# Designing a nanobody against an Aphanomyces MYND-type domain-containing protein

Target sequence, possibly one domain of the protein: MEVCGHPLCVEAGTKTCSRCHVRRYCSRECQASDWKAHKPVCAARQPRWHERIPRTRVYERFVVSFQLRVEDEYVFGGEMVGTYGEQTGGEPCAPQFMAYVQLAKAKSVLPSDWTDEDDRQLMQLASGAIHSAIEQSDVVTRFGYGEQLVLRALAETIVGPLGQWVDKY

Starting nanobody: QVQLVESGGGLVQSGDSLRLSCTASGRDVKILMMGWYRQAPGKRRELVADILESGRTYYADSVKGRFTISRDNTKDTVYLQMNSLKPEDTAVYYCNALGGRGLRHYWGKGTQVTVSS

Here is the predicted structure of the unmutated complex.
């Protein structure tokens, strides 16, 4: 059991700093009185996929996670979803994307202050783009190396491992 | 494909204003977002401001209150009004557009803005 992070406290550290989620405290009082010492080393948790990008760019990034997953299902899973499924007589892209959005909300992967206006903006960007897929090399070119891994992890959180998305339709 | 043509750069004094404009051409691509990036010597290219077709905007903290982005959807033209310019605003300013077809980004060739003290 870890001890409270306040230097002179010997109680169990049963709570975490609400900001970094790493340093432990027995109480909010100990956390508050330690803040001056903790603040310089309060290491941010790993940012979520949408943190540190402007809201105007969040919609694009989310749609790209769908497009990349559609490509991954085809290339690695041998499955035809999204544009590939639609072109071969399967489900239309729009209902598939809507289900993807509903699953994302259920998994709490969207920003916590997401509103109906964000839904409208998202659907506006998505309406044409969901009829395409995107390869990882294009994701790297647009957003930098490593972002393809972030967006794959996001899609996996939403629809599960490769192959499981198809079972829902 | 989309071609972007910037204009309005130049050399100005600290405290002056400039207005950049950028027109997108390309008949078969809907433009969902337009914006401005800048790159100072020795620094990474950074997003300055952008605007969605709906009018929703973003500004970098370093330019909030001084710069205003606006868009004329009938001309596929974006403007950046830059007020109270500072020497640290000196950079090449690049127009950027997001096309709806596959969510591709298109870039202008850039226009130089130089702010002397």
């Amino acid at each position: 059991m870890e001890v409270c992070g306040h230097p002179l406290c010997v109680e169990a550290g049963t709570k975490t700093c609400s900001r970094c989620h790493v340093r432990r405290y027995c109480s909010r009082e100990c956390q508050a009185s330690d803040w001056k010492a903790h603040k310089p080393v309060c290491a941010a948790r790993q940012p979520r996929w949408h943190e540190r990008i402007p809201r105007t760019r969040v919609y694009e990034r989310f749609v790209v996670s769908f497009q990349l997953r559609v490509e991954d299902e085809y290339v690695f899973g041998g499955e035809m979803v999204g544009t590939y499924g639609e072109q071969t007589g399967g489900e239309p892209c729009a209902p598939q994307f809507m289900a993807y959005v509903q699953l994302a909300k259920a998994k709490s992967v969207l920003p916590s202050d997401w509103t109906d206006e964000d839904d409208r903006q998202l659907m506006q960007l998505a309406s044409g783009a969901i009829h395409s897929a995107i390869e990882q090399s294009d994701v790297v070119t647009r957003f930098g190396y490593g972002e393809q891994l972030v967006l794959r992890a996001l899609a996996e959180t939403i629809v599960g491992p490769l192959g499981q998305w198809v079972d829902k339709y | 494909q989309v071609q972007l043509v910037e204009s309005g750069g130049g050399l100005v004094q600290s405290g002056d204003s400039l207005r950049l404009s950028c027109t997108a051409s390309g008949r078969d691509v809907k433009i969902l977002m337009m914006g401005w990036y800048r790159q100072a010597p020795g620094k990474r290219r950074e997003l300055v401001a952008d605007i969605l077709e709906s009018g929703r905007t973003y500004y970098a903290d370093s330019v909030k209150g001084r710069f205003t982005i606006s868009r004329d959807n009938t001309k596929d033209t974006v403007y950046l009004q830059m007020n109270s310019l500072k020497p640290e605003d000196t950079a090449v300013y690049y127009c950027n557009a997001l096309g709806g077809r596959g969510l591709r980004h298109y870039w202008g060739k850039g226009t130089q803005v130089t702010v002397s003290s």

The site is mostly helical. It includes the target's Pro54 to Gln67 stretch, residues from Glu117 to Ala129, and a loop around Ser132 leading to Asp138 and Arg142. Numbering is sequential along each chain, not by an antibody scheme. All structures and outcomes here are computational predictions, and no effect on binding has been measured by experiment.

Mutations are always in the binder. Each mutant is built on and compared with the current lead, initially the starting nanobody.

## Contacts from CDR3 and CDR2

Binder Leu103, in CDR3, rests against target Val63 and Ala129, and its backbone hydrogen-bonds to Arg142. What does L103V do? It ranks far worse, with no reliable placement on the target. Valine is probably too short to fill this hydrophobic space.

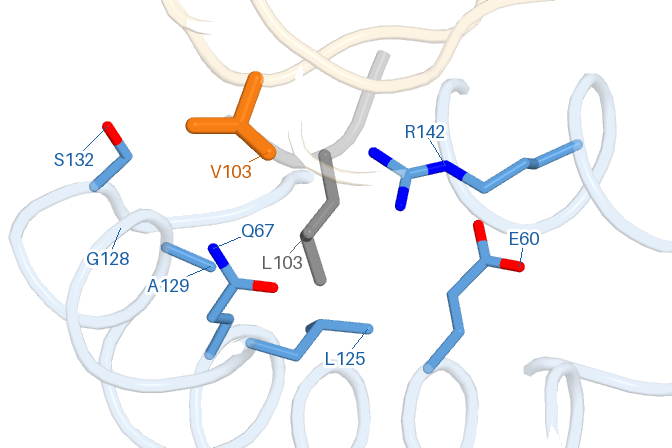
L103V near target Leu125, Ala129 and Arg142, with the old side chain gray, the new one orange and target residues blue. Dashes in these pictures mark polar contacts in a single prediction; the description keeps to bonds found in a majority of the models.

In CDR2, Asp50 hydrogen-bonds to target Thr56 and forms a salt bridge with Arg57. How does D50W fare? The mutant ranks far worse, and its binding mode is uncertain. Tryptophan removes the charge pairing and likely crowds the site.

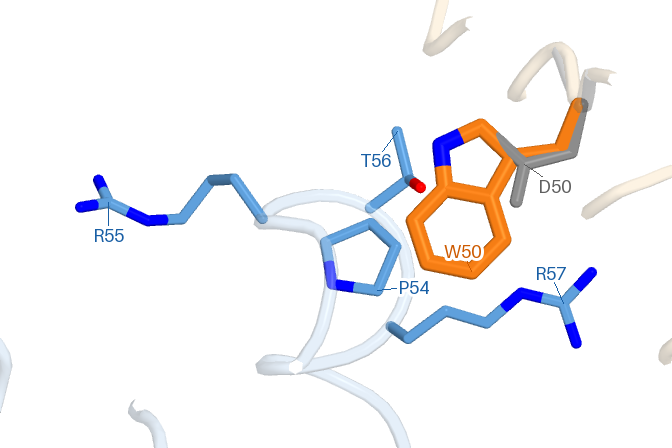
D50W overlaid on the earlier pose, beside target Thr56 and Arg57.

Binder Gly102, in CDR3, hydrogen-bonds through its backbone to target Arg142. What happens with G102E? It ranks far worse and cannot be placed with confidence. The known contacts do not explain why, but an arginine nearby evidently does not guarantee a useful salt bridge.

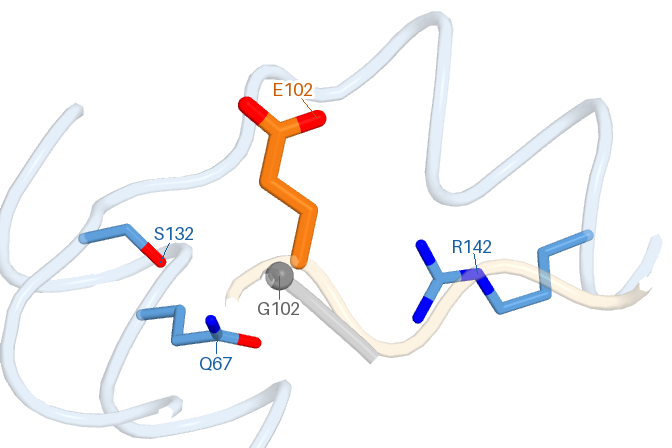
G102E near target Gln67, Ser132 and Arg142.

What about L103Y, which replaces the leucine against target Val63 and Ala129 with an aromatic ring? This ranks far worse, without a dependable pose. The rigid ring may be too bulky for the space between the helices.

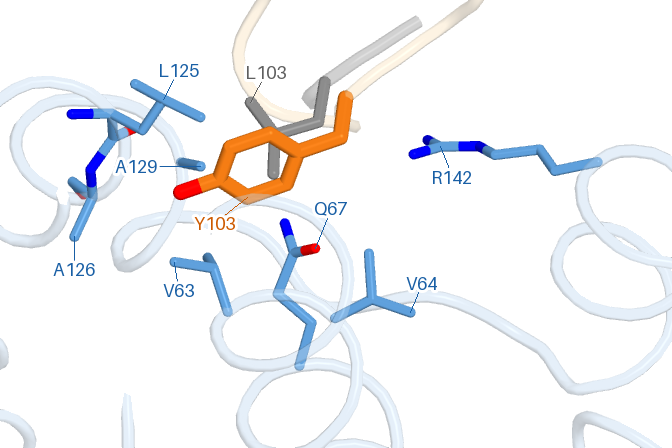
L103Y overlaid on the earlier pose, among target Val63, Leu125 and Ala129.

CDR2's Tyr58 lies against target Pro54. How does Y58H compare? It ranks far worse, leaving the complex poorly defined. Aromatic rings stack well on proline, and the smaller, more polar histidine may cover it less effectively.

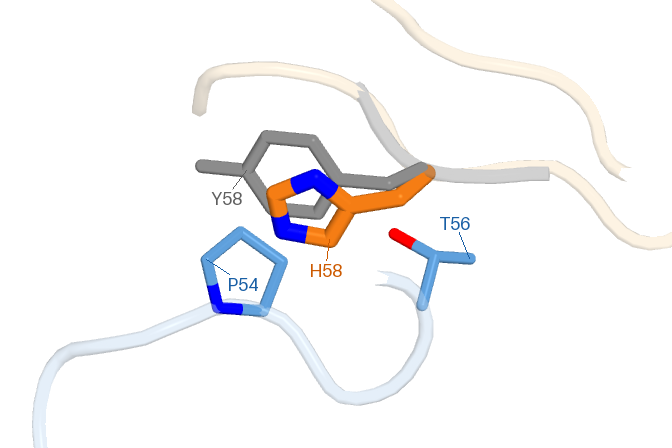
Y58H overlaid on the earlier pose, near target Pro54 and Thr56.

## The face around target Thr56 and Glu60

Binder Arg56, in CDR2, forms a salt bridge with target Asp118 and a hydrogen bond with Tyr59, but also presses against the like-charged Arg55. In CDR3, Leu98 contacts target Glu60. What comes of R56Y/L98V?

The mutant ranks better and becomes the current lead. Tyr56 lies against target Thr56 and Gln121, while Val98 only grazes Arg57 and Glu60. Binder Leu32 and Met33 gain contacts with target Gly128 and Leu125, respectively. Binder Leu47 shifts from target Arg57 to Pro54, and binder Glu53 loses its hydrogen bond to Gln124. Relief of charge repulsion may help, but neither mutation can be credited alone.

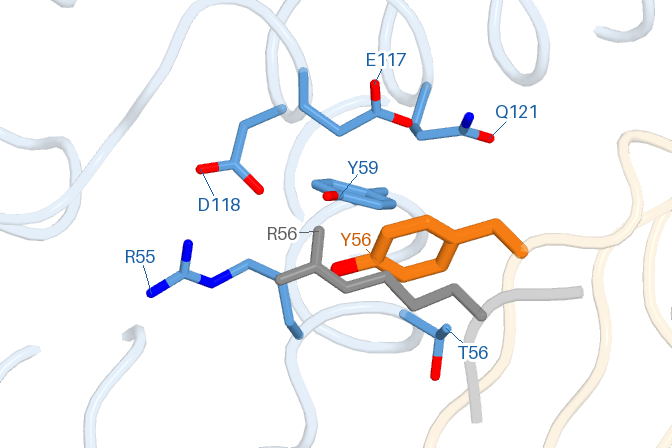
R56Y among target Arg55, Thr56, Asp118 and Gln121.

Met33, in CDR1, touches target Thr56, Arg57 and Leu125, while binder Val98 skims Arg57 and Glu60. How does M33L/V98N rank? Far worse, with no trustworthy pose. Either the branched leucine or the polar asparagine could disturb the center of the interface.

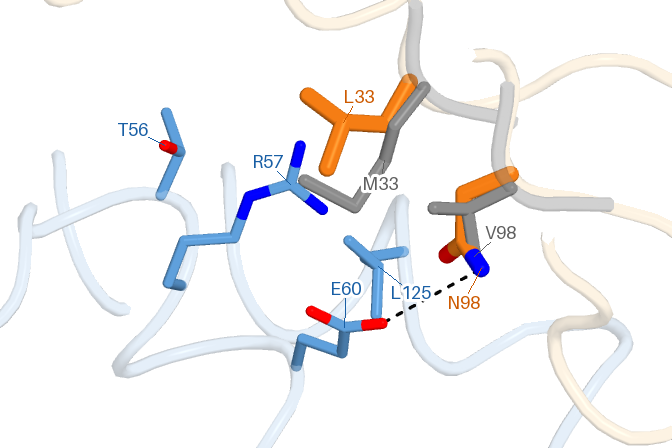
M33L/V98N near target Thr56, Arg57, Glu60 and Leu125.

Binder Tyr56 meets target Thr56 and Gln121, and binder Tyr58 meets Pro54. What follows from Y56R/Y58D? The pair ranks far worse. Arg56 recovers its bonds to target Tyr59 and Asp118 and again lies against Arg55. Asp58 touches target Pro54 and Thr56 and hydrogen-bonds to the Arg55 backbone. These polar bonds apparently cannot replace two aromatic surfaces, though each mutation's share is unknown.

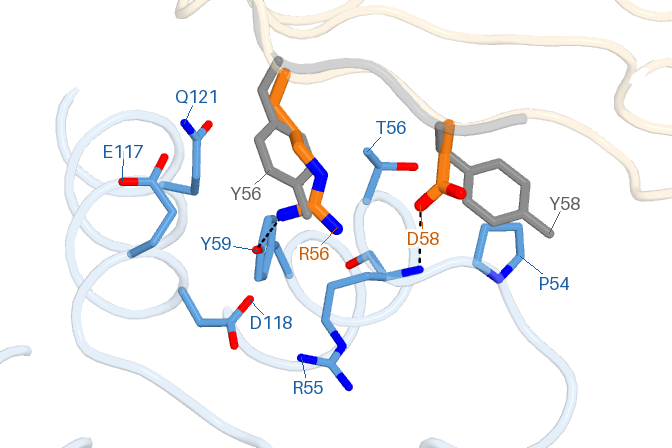
Y56R/Y58D near target Pro54, Arg55, Tyr59 and Asp118.

CDR3's His105 hydrogen-bonds to target Glu60 and leans on Arg142, while binder Tyr58 covers Pro54. What is the effect of Y58N/H105Y? It ranks far worse, and no clear binding mode emerges. Losing the ring over Pro54 or disturbing the Glu60 bond could each be responsible.

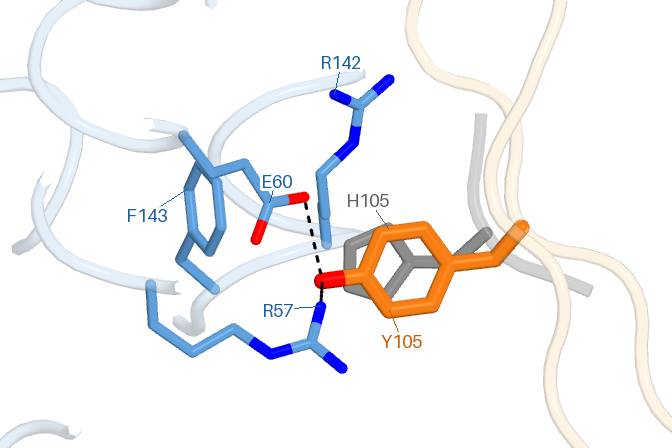
H105Y near target Glu60, Arg142 and Phe143.

## Side chains along the target helices

Binder Leu103 still contacts target Val63 and Ala129, with its backbone bonded to Arg142. Where does L103M stand? It ranks better and is carried forward. Met103 keeps those contacts and also reaches target Glu60 and Leu125, while binder Tyr56 gains contact with Tyr59. A long, flexible, unbranched chain seems to supply the reach valine lacks without the bulk of tyrosine.

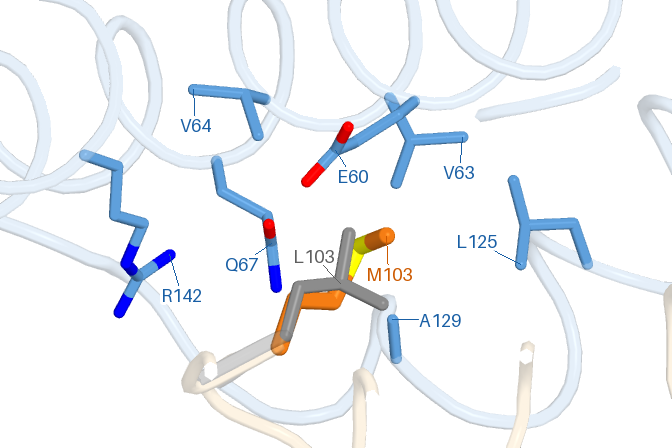
L103M among target Glu60, Val63, Leu125 and Ala129.

CDR2's Leu52 nestles among target Thr56, Tyr59 and Gln121, and binder Tyr58 remains against Pro54. How does L52Y/Y58W do? The mutant ranks far worse and has no credible placement. Both side chains grow, so crowding at either position is plausible.

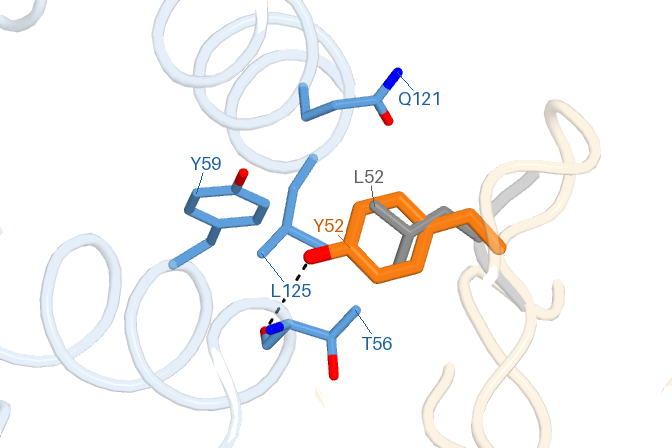
L52Y near target Thr56, Tyr59, Gln121 and Leu125.

What does G102P do at the binder glycine whose backbone bonds to target Arg142? It ranks far worse. Pro102 loses that bond and only brushes target Ser132, Ala133 and Asp138. Binder Met103 loses contact with Glu60 and Val63, and binder Arg101 loses a backbone bond to Gln67. Proline probably reshapes the loop, at a cost not offset by binder Arg104 pairing with Asp138 or His105 resting on Glu60.

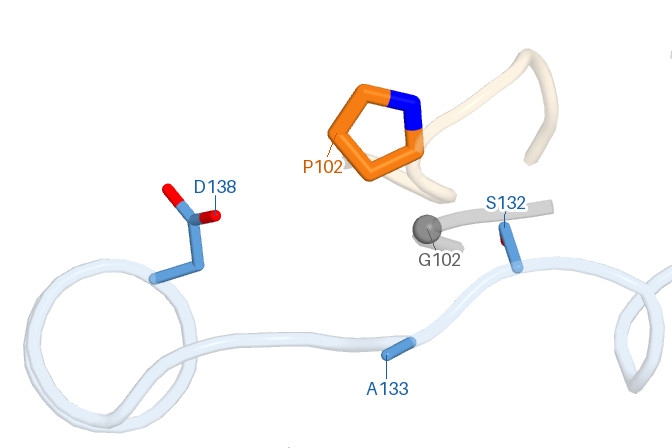
G102P near target Ser132, Ala133 and Asp138, with the old binder overlaid on the new pose.

How does L52Y fare alone, replacing the leucine among target Thr56, Tyr59 and Gln121? It ranks far worse, again with an uncertain pose. This mutation is damaging by itself, probably through overpacking, so the earlier pair says little about Trp58.

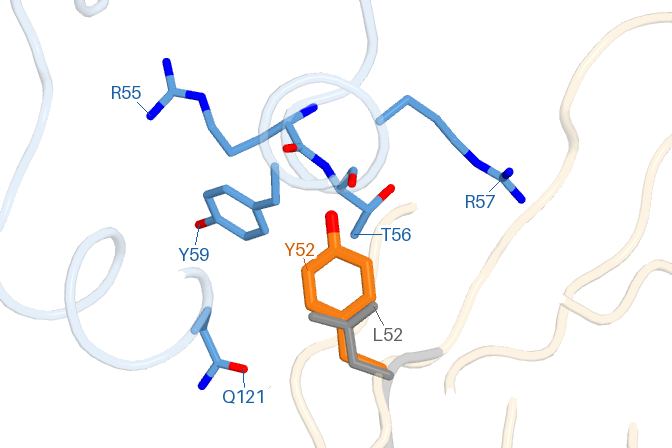
L52Y overlaid on the earlier pose, near target Thr56, Tyr59 and Gln121.

## The base of CDR3 and target Arg57

Binder Asn96 hydrogen-bonds to target Arg57. What happens with N96R? The mutant ranks far worse. Arg96 forms a salt bridge with target Glu60 but sits close to Arg57, which loses its salt bridge with binder Asp50 and its contact with Met33. Binder Arg104 also approaches target Arg142, and binder Arg101 loses its bond to Gln67. Repulsion and the disrupted Arg57 contacts likely outweigh the new ion pair.

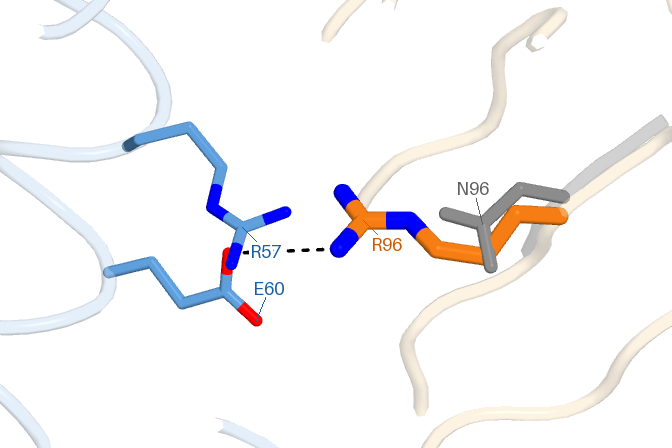
N96R beside target Arg57 and Glu60.

Binder Val98 has only slight contact with target Arg57 and Glu60. What does V98F bring? It ranks far worse, and the complex is no longer well defined. Sparse contact need not mean there is room for a ring.

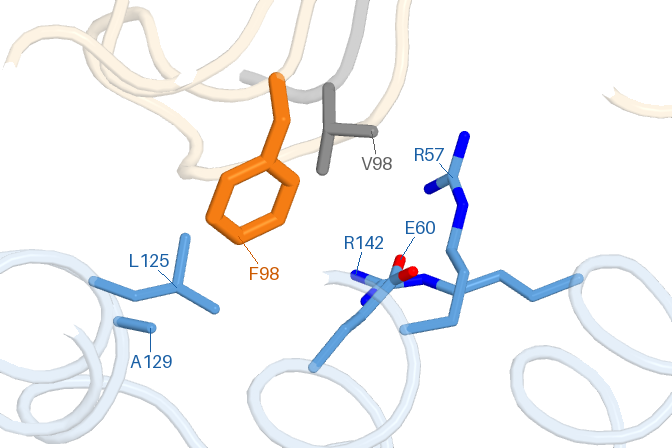
V98F near target Arg57, Glu60 and Leu125.

And V98R, at the same valine beside target Arg57 and Glu60? This also ranks far worse, lacking a reliable pose. Arginine could pair with Glu60, but its size and the nearby Arg57 may count against it.

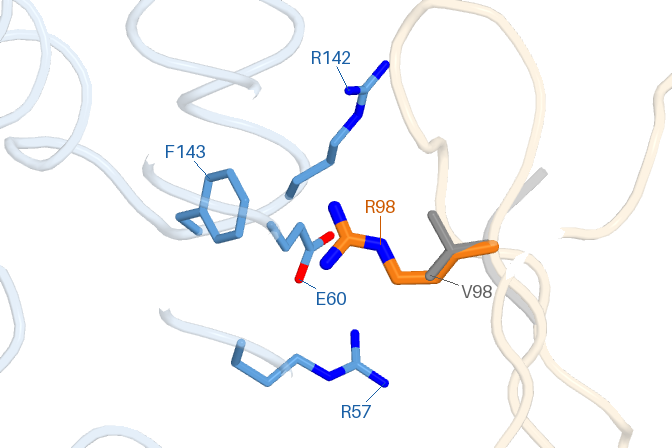
V98R overlaid on the earlier pose, near target Arg57, Glu60 and Arg142.

## The CDR3 turn and the edge of CDR2

Binder Gly100 makes glancing contact with target Gly128. How does G100S compare? It ranks better and takes over as the current lead. Ser100 and binder Gly102 both gain backbone hydrogen bonds to target Ser132. Binder Arg104 forms a salt bridge with Asp138 and Leu32 reaches Ala129, although Arg101 loses its bond to Gln67. Serine may steady the loop in a shape that suits this edge of the site.

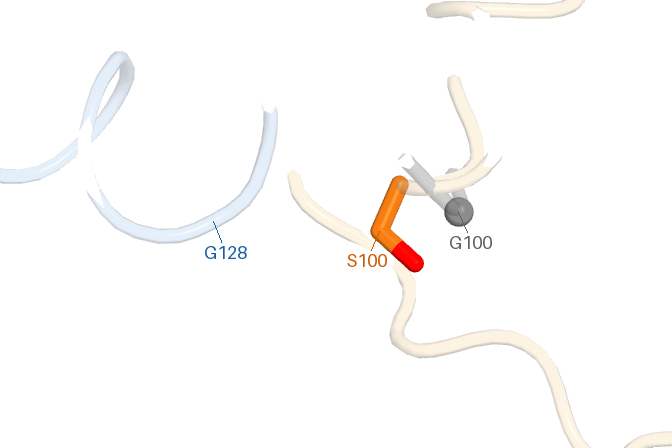
G100S beside target Gly128.

CDR2's Ser54 hydrogen-bonds to target Gln121, and the backbone of binder Gly102 bonds to Ser132 and Arg142. What results from S54N/G102K? It ranks about the same, and the current lead stays. All these bonds persist, and Asn54 also touches target Gln124. Small gains elsewhere accompany losses at target Thr56 and Tyr59. In this setting position 102 accepts a side chain, so glycine is not essential.

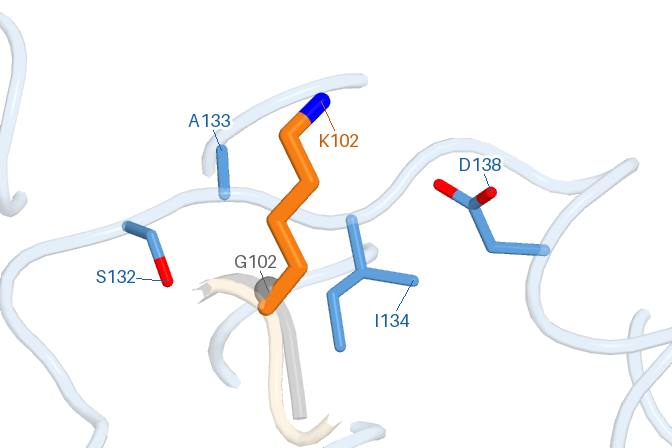
G102K near target Ser132, Ala133, Ile134 and Asp138.

## The whole interface

The best design carries R56Y/L98V/G100S/L103M. It ranks far better than the starting nanobody, and its predicted interface is confident.

Final sequence: QVQLVESGGGLVQSGDSLRLSCTASGRDVKILMMGWYRQAPGKRRELVADILESGYTYYADSVKGRFTISRDNTKDTVYLQMNSLKPEDTAVYYCNAVGSRGMRHYWGKGTQVTVSS

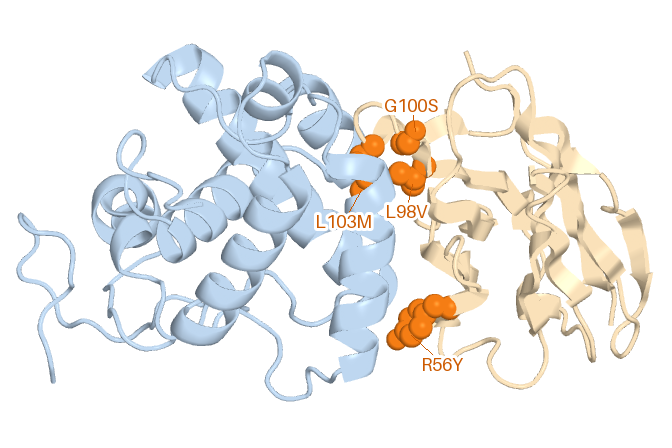
The final complex, with the target pale blue, the binder pale orange and side chains that differ from the start as orange spheres.

The predictions favor a binder that holds target Arg57 with Asp50 and Tyr37 and keeps added positive charge away from it. Around target Pro54, Thr56 and Tyr59, they favor leucine at binder position 52 and tyrosines at 56 and 58. Binder Leu32 and Met33 supply hydrophobic contact with target Leu125.

In CDR3, the modeled preference is for flexible methionine at 103, against target Val63 and Ala129, and serine at 100. The loop's backbone bonds to target Ser132 and Arg142, while binder Arg104 pairs with Asp138 and His105 bonds to Glu60. Position 98 appears to suit a compact aliphatic residue, though valine's own contribution is not isolated.

The predictions disfavor large rings at binder positions 50, 52, 98 and 103, arginine at 96 or 98, glutamate or proline at 102, histidine at 58 and valine at 103. A new salt bridge is not expected to pay off when it displaces the contacts already holding the interface together.